# A minibinder interface on the Flexistipes DUF493 protein

The surface covered by the binder on the DUF493 domain-containing protein from Flexistipes has two parts. One is a helical patch rich in aromatic and aliphatic side chains; the other is a run of strands where hydrophobic residues lie among basic ones. The binder is a three-helix protein of 69 residues.

Target sequence: MANRFDELMEFPSIYTFKIIGKNSGTFKKDVQNLKTEDREWEQTEALSKGDNYISFRLTTVIENSDELEYFYRHISKIRDLHFYV

Starting binder: MTLKELFKRPKISLAINAYLDGGSYGDIEKIKKKARELLEKIDVNEWEDEDEIEYLKNIKKILKKILKQ

Modelled complex:
């Protein structure tokens, strides 16, 4: 099934994924594993009150709609995920 | 409101979520469902970081606007 995300935005694009989950080694490892070695990544973090949750912003250049779908499919499978945007 | 105006970057994530959940990103009812689910999960009071609070407040504003359509 062909995605139509190229109707929603232009590519290439600087894109930021917002990913929030438990402040656990498992969640953090799964987030770091999203960062493919074929490109440059920027990352910022914030901790919730009591350090129960951690919020990541991962920024990179997305070249096409297939890449965008690839990353969102992998984000949706992250363990200890609370939500993403 | 046009589909394009609906899909700024946080709105793009909602459309993609609806698509990945077996729907269509032009399906406004599926997008609204995802917006309600996400709105329930966002608690700005869980955070102290100023940039994080502002980011989440903006997302909540967009979600509420989508639900009014």
């Amino acid at each position: 099934m062909a995605n139509r995300f190229d109707e929603l935005m232009e590519f290439p694009s600087i894109y930021t994924f917002k990913i929030i989950g438990k402040n656990s080694g498992t969640f953090k490892k799964d987030v770091q594993n999203l960062k493919t070695e074929d490109r440059e990544w920027e990352q910022t973090e914030a901790l919730s009150k009591g350090d129960n949750y951690i919020s990541f912003r991962l920024t990179t250049v997305i070249e096409n709609s297939d890449e965008l779908e690839y990353f969102y499919r992998h984000i949706s499978k992250i363990r200890d995920l609370h939500f993403y945007v | 409101m046009t589909l394009k105006e609906l899909f700024k970057r946080p709105k793009i994530s909602l459309a993609i979520n609806a698509y990945l959940d077996g729907g269509s990103y032009g399906d406004i009812e599926k997008i609204k469902k995802k917006a309600r689910e996400l709105l329930e999960k966002i608690d700005v009071n869980e955070w102290e970081d100023e940039d994080e609070i502002e980011y989440l407040k903006n997302i909540k504003k967009i979600l509420k606007k989508i639900l009014k359509q």

All structures and outcomes here come from computational predictions, and none reflects a measured affinity. Each candidate carries mutations in the binder and is compared with its parent, the best design up to that point.

## Helices 1 and 3 along the target strands

R9Y/P10F/L38I/Y55Q leaves the calculation indifferent. In helix 1, Y9 loses the arginine's contacts with target I14 and Y15, while F10 reaches target F5 and L8. I38 keeps target F83 but releases V85, and Q55 adds a hydrogen bond to target K18. Gains and losses may cancel, and the starting design remains the parent.

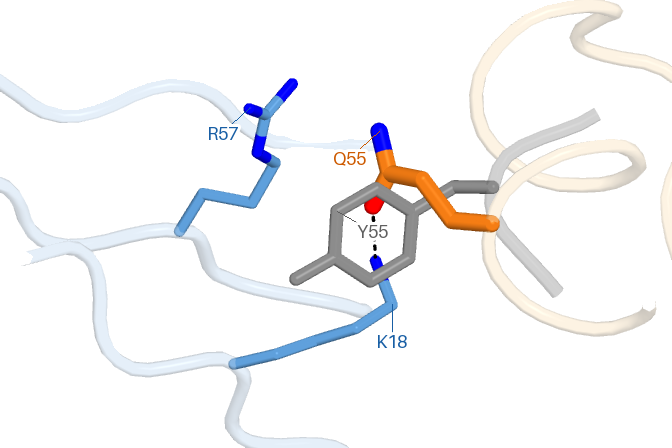
Y55Q beside target K18 and R57, with the old side chain in gray, the new one in orange and target residues in blue. These views use one predicted model apiece and draw its polar contacts as dashes; a bond that most other predictions lack is treated as absent in the text.

S13N/L56F is neither favored nor disfavored. N13 forms hydrogen bonds to target Y15, Y72 and the V85 backbone, and the larger F56 in helix 3 settles against target K18, I20 and F83. Binder W47, D49 and D51 lose contacts, however, possibly offsetting these additions.

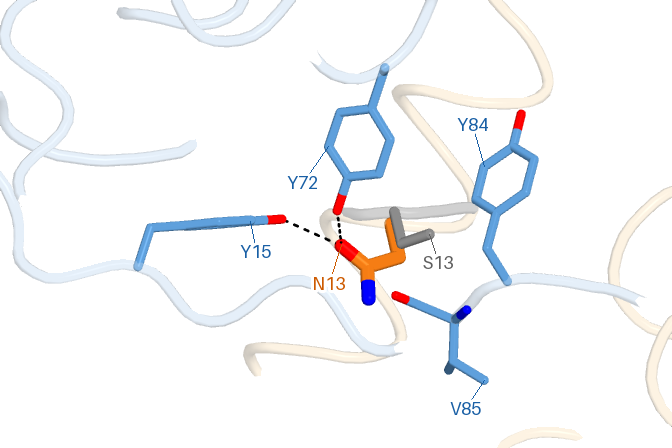
S13N among target Y15, Y72, Y84 and V85.

N17I/D51Y also comes out level with the parent. Isoleucine stays against target Y84 but cannot hydrogen-bond through its side chain. In helix 3, Y51 lies along target R57 and hydrogen-bonds to it, while binder E52 loses its salt bridge to that arginine.

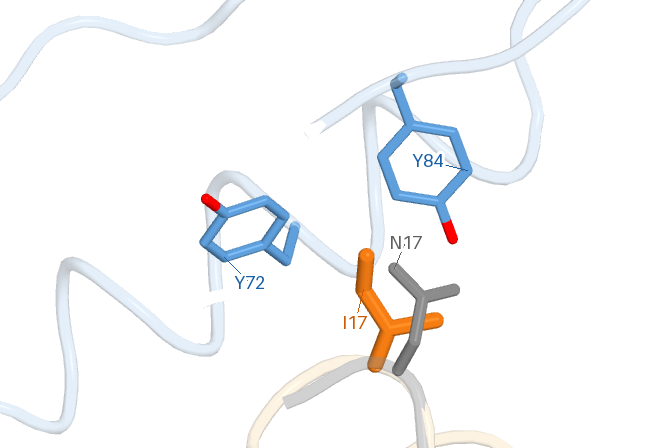
N17I next to target Y72 and Y84.

With I12Y/Y55Q, the calculation again shows no clear preference. Y12 leaves target M9 and finds no lasting partner. Q55 hydrogen-bonds to target K18 and withdraws from target R57, which gains a salt bridge from binder D49. None of these mutations is retained.

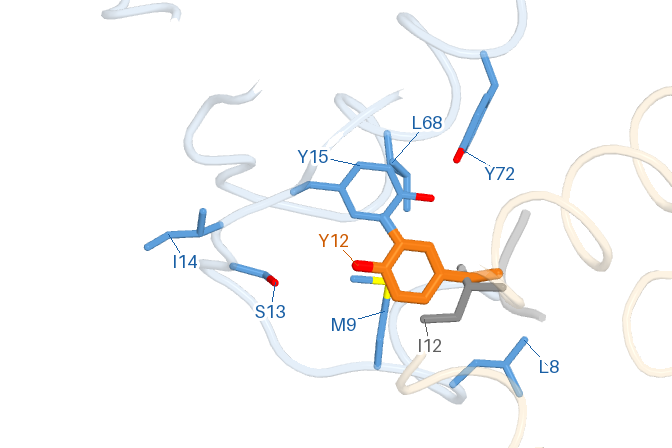
I12Y with nearby target residues, including L8, M9 and Y15.

## Helix 1, the loops and the basic patch

K11Y/G26N is favored by the calculation and becomes the parent. The contacts do not explain why. Y11 in helix 1 only grazes target L8, where the lysine had no stable partner, and loop position 26 stays free of the target before and after.

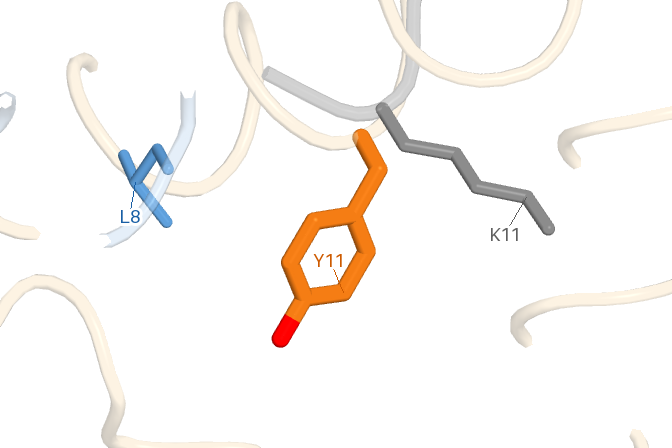
K11Y near target L8.

Y25R/E52S is strongly disfavored. In the loop, R25 keeps target R4 but loses the tyrosine's contacts with target L8 and E7. In helix 3, the short, neutral S52 gives up salt bridges to target K18 and R57 and a hydrogen bond to target S55. Removing the acid from this basic patch is a plausible cause, although either mutation could contribute.

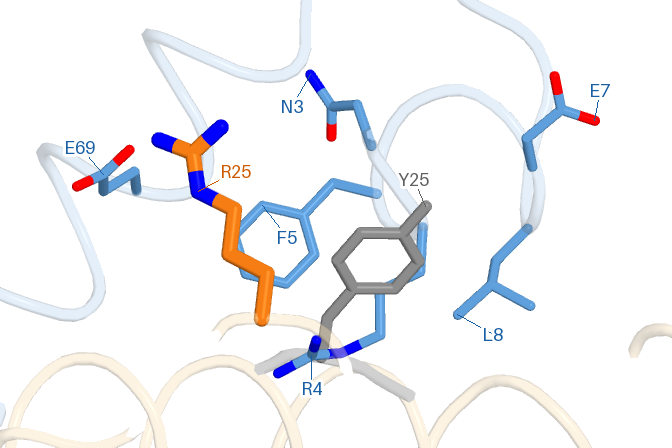
Y25R with target residues including R4, F5, E7 and L8.

R9H/Y55S makes little difference and is set aside. H9 preserves the arginine's hydrogen bonds to the target backbone at T16 and V85 and adds others to target Y15 and Y72. S55 exchanges aromatic packing against target K18 and R57 for a hydrogen bond to the lysine, suggesting that the ring is replaceable.

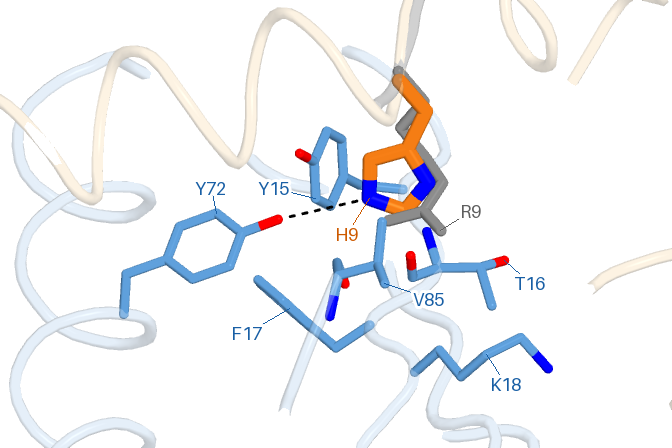
R9H with target residues including Y15, T16, Y72 and V85.

For I16W/W47V, the calculation favors the parent by a wide margin. Loop residue W47 spans target I20, A46 to S48 and Y53 to S55, whereas valine merely brushes target K49. W16 gains hydrogen bonds to target S76 and Y84, but leaves target L68 and appears to displace binder L20 from target Y72 and R73. Both an uncovered strand surface and a crowded helix are credible explanations.

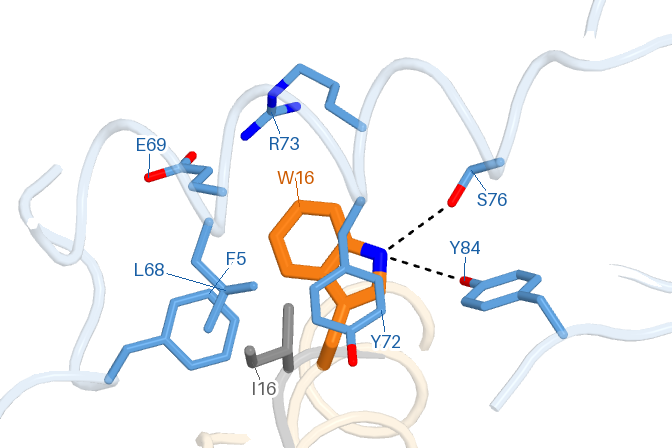
I16W among target F5, L68, E69, Y72, R73, S76 and Y84.

R9I/K41A is favored, and both mutations are carried forward. I9 trades hydrogen bonds to the target backbone for packing against target Y15 and T16. In helix 2, A41 retains target F83 and lets go of H82. Binder I12 and N17 also gain packing on target Y15 and Y84, respectively. Replacing long, flexible cations with compact nonpolar groups may seat the helices better, though neither change is tested alone.

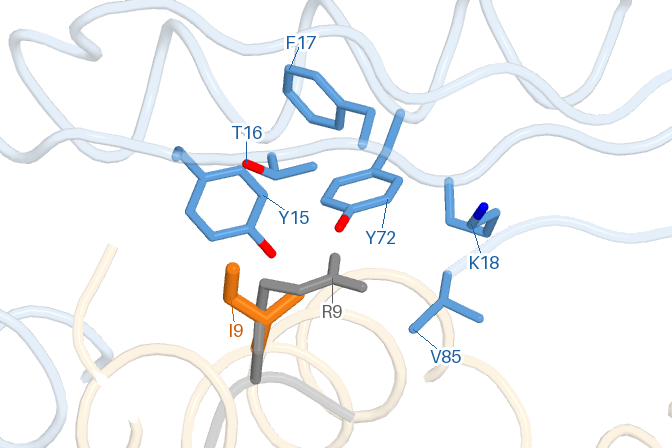
R9I with target residues including Y15, T16 and V85.

## The helical patch and the approach to helix 3

I12A/E46K is on a par with this new parent. The smaller A12 still touches target F5 and Y15 but loses M9, which binder K8 picks up. In the loop, K46 adds contact with target S48 and keeps the main-chain hydrogen bond to target K49, a bond that needs no particular side-chain charge.

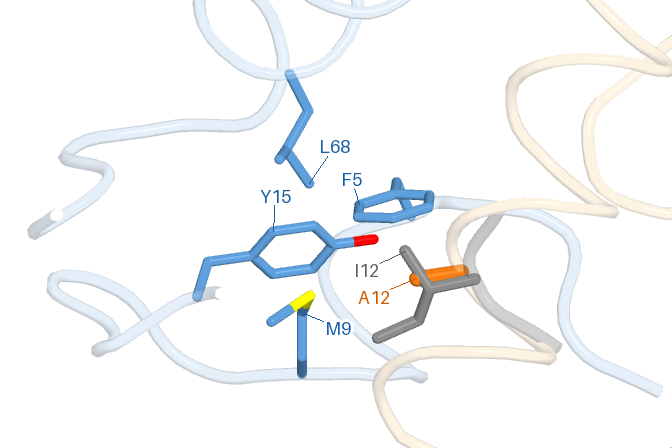
I12A beside target F5, M9, Y15 and L68.

Nor does the calculation distinguish I12V/N26K/E46K/K68S from the parent, which stays in place. V12 exchanges target F5 for L8, and K26 forms a new salt bridge with target E7. K46 reproduces the glutamate's contacts, and position 68 remains off the interface. Binder Y19 and Y25 both lose target E69, perhaps balancing the added charge pair.

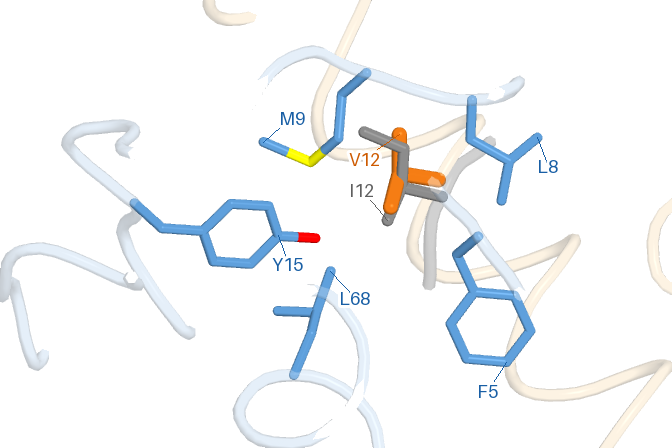
I12V among target F5, L8, M9, Y15 and L68.

I42V/Y55L is heavily disfavored. V42 in the loop still meets target F83, while L55 keeps target K18 but loses R57. Leucine offers neither the reach of tyrosine nor the hydrogen bond made by glutamine and serine, which may matter on this charged surface. Binder D51 also loses its salt bridge to target R57, but that loss is tolerated in R9H/Y55S. A cost from shortening I42 cannot be excluded.

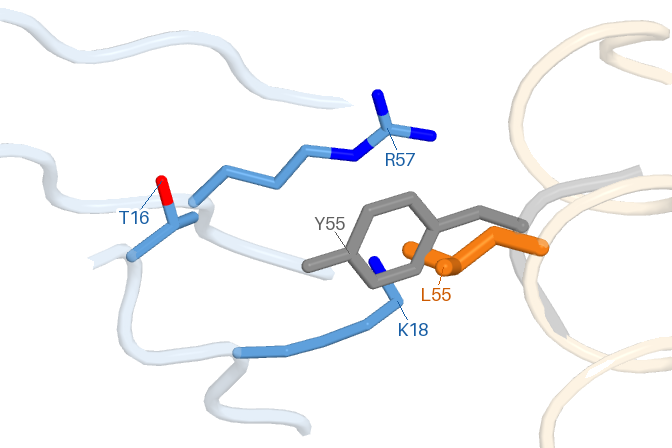
Y55L beside target T16, K18 and R57.

Y19K/K34R/E46K/E48S is favored by the calculation and replaces the parent. K19 adds a salt bridge to target E69, where tyrosine only packed. R34 reaches from helix 2 to target Y84, lying against it and hydrogen-bonding to its backbone, which the lysine did not do. In the loop, K46 adds target S48, and binder S48 maintains contact with target K49. Since E46K also appears in two neutral candidates, the new polar contacts are the likelier, though unproven, explanation.

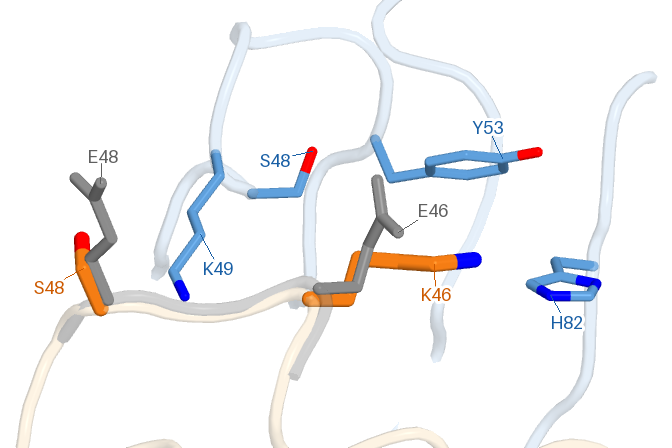
E46K/E48S beside target S48, K49, Y53 and H82.

I9R/N26G/R34K/K46E, which restores starting residues, is disfavored. R9 regains hydrogen bonds to the target backbone but stops packing against target T16. G26 lacks the hydrogen bond that asparagine now makes to target D6, K34 leaves target Y84, and E46 releases target S48. The result supports the parent's four residues as a group.

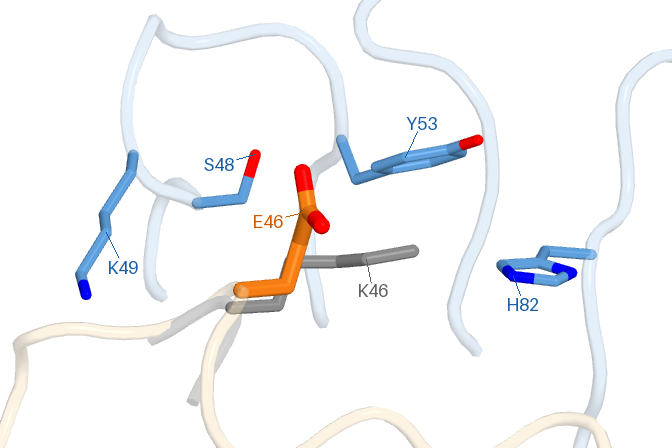
K46E beside target S48, K49, Y53 and H82.

## The middle of helix 1

I16F/E52R is sharply disfavored by the calculation. F16 keeps target L68, E69 and Y72 and swaps M9 for F5, while neighboring binder residues lose contacts with target Y72 and E69. R52 loses all the glutamate's interactions, as might be expected of a cation facing target K18 and R57. This agrees with the E52S candidate, but again a second mutation clouds the attribution.

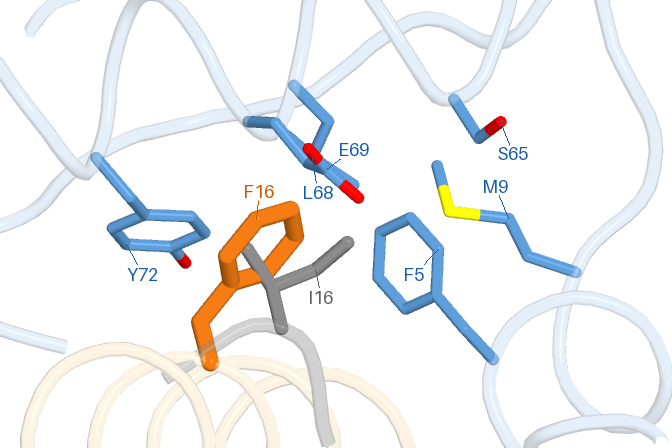
I16F among target F5, M9, S65, L68, E69 and Y72.

I12F/A15I is disfavored as well, though less severely. F12 adds target L68 to the existing contacts with L8, M9 and Y15, and I15 extends from target F5 to M9. The added contacts do not account for the result; extra bulk on the same helical face may be hard to accommodate.

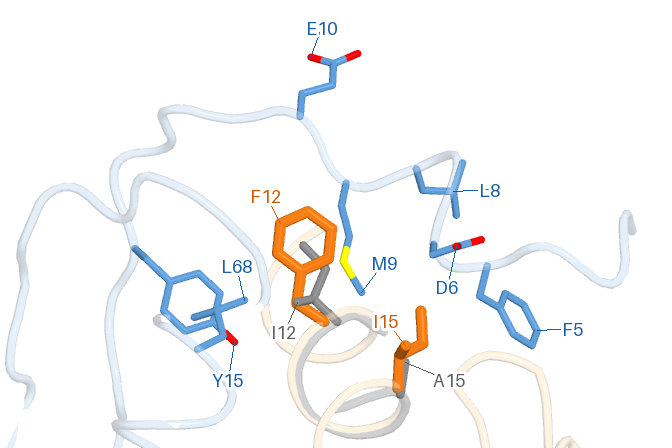
I12F/A15I with target residues including F5, L8, M9, Y15 and L68.

## The interface as a whole

The best design combines R9I/K11Y/Y19K/G26N/K34R/K41A/E46K/E48S. The calculation strongly favors it over the start and predicts its interface with confidence.

Final binder: MTLKELFKIPYISLAINAKLDGGSYNDIEKIKKRARELLEAIDVNKWSDEDEIEYLKNIKKILKKILKQ

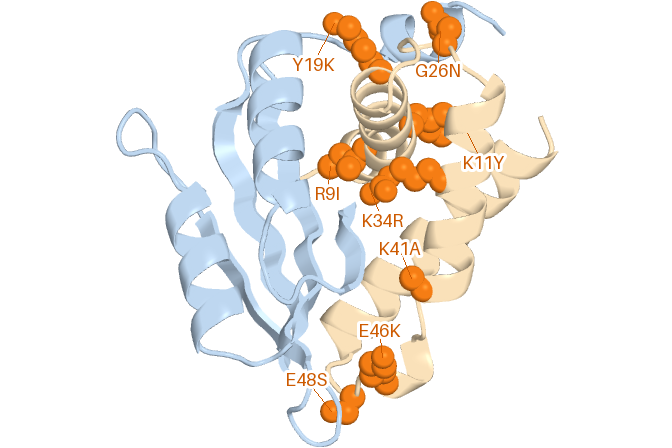
The final complex, with the target in pale blue, the binder in pale orange and side chains that differ from the start as orange spheres.

On the strands, the predictions favor a large aromatic at binder position 47, covering the surface around target I20 and Y53, and an acid at position 52, paired with target K18 and R57. Binder position 55 accepts tyrosine or a smaller hydrogen-bonding residue. Nonpolar side chains at 38, 41 and 42 cover target F83, and the loop backbone at 45 and 46 holds target K49.

Along helix 1, they favor moderately sized aliphatic residues, with isoleucine at 9, 12 and 16 facing the surface formed by target M9, Y15, L68 and Y72. Around this core, the preferred design places lysine at 19 against target E69 and arginine at 34 against target Y84, and carries tyrosine at 11 with asparagine at 26.

The predictions argue against shrinking binder W47, removing or reversing the charge of E52, placing an aromatic at 16, enlarging 12 and 15 together, and combining I42V with Y55L. Each of these preferences is inferred from mutations made in combination, and additional contacts alone do not ensure better predicted binding.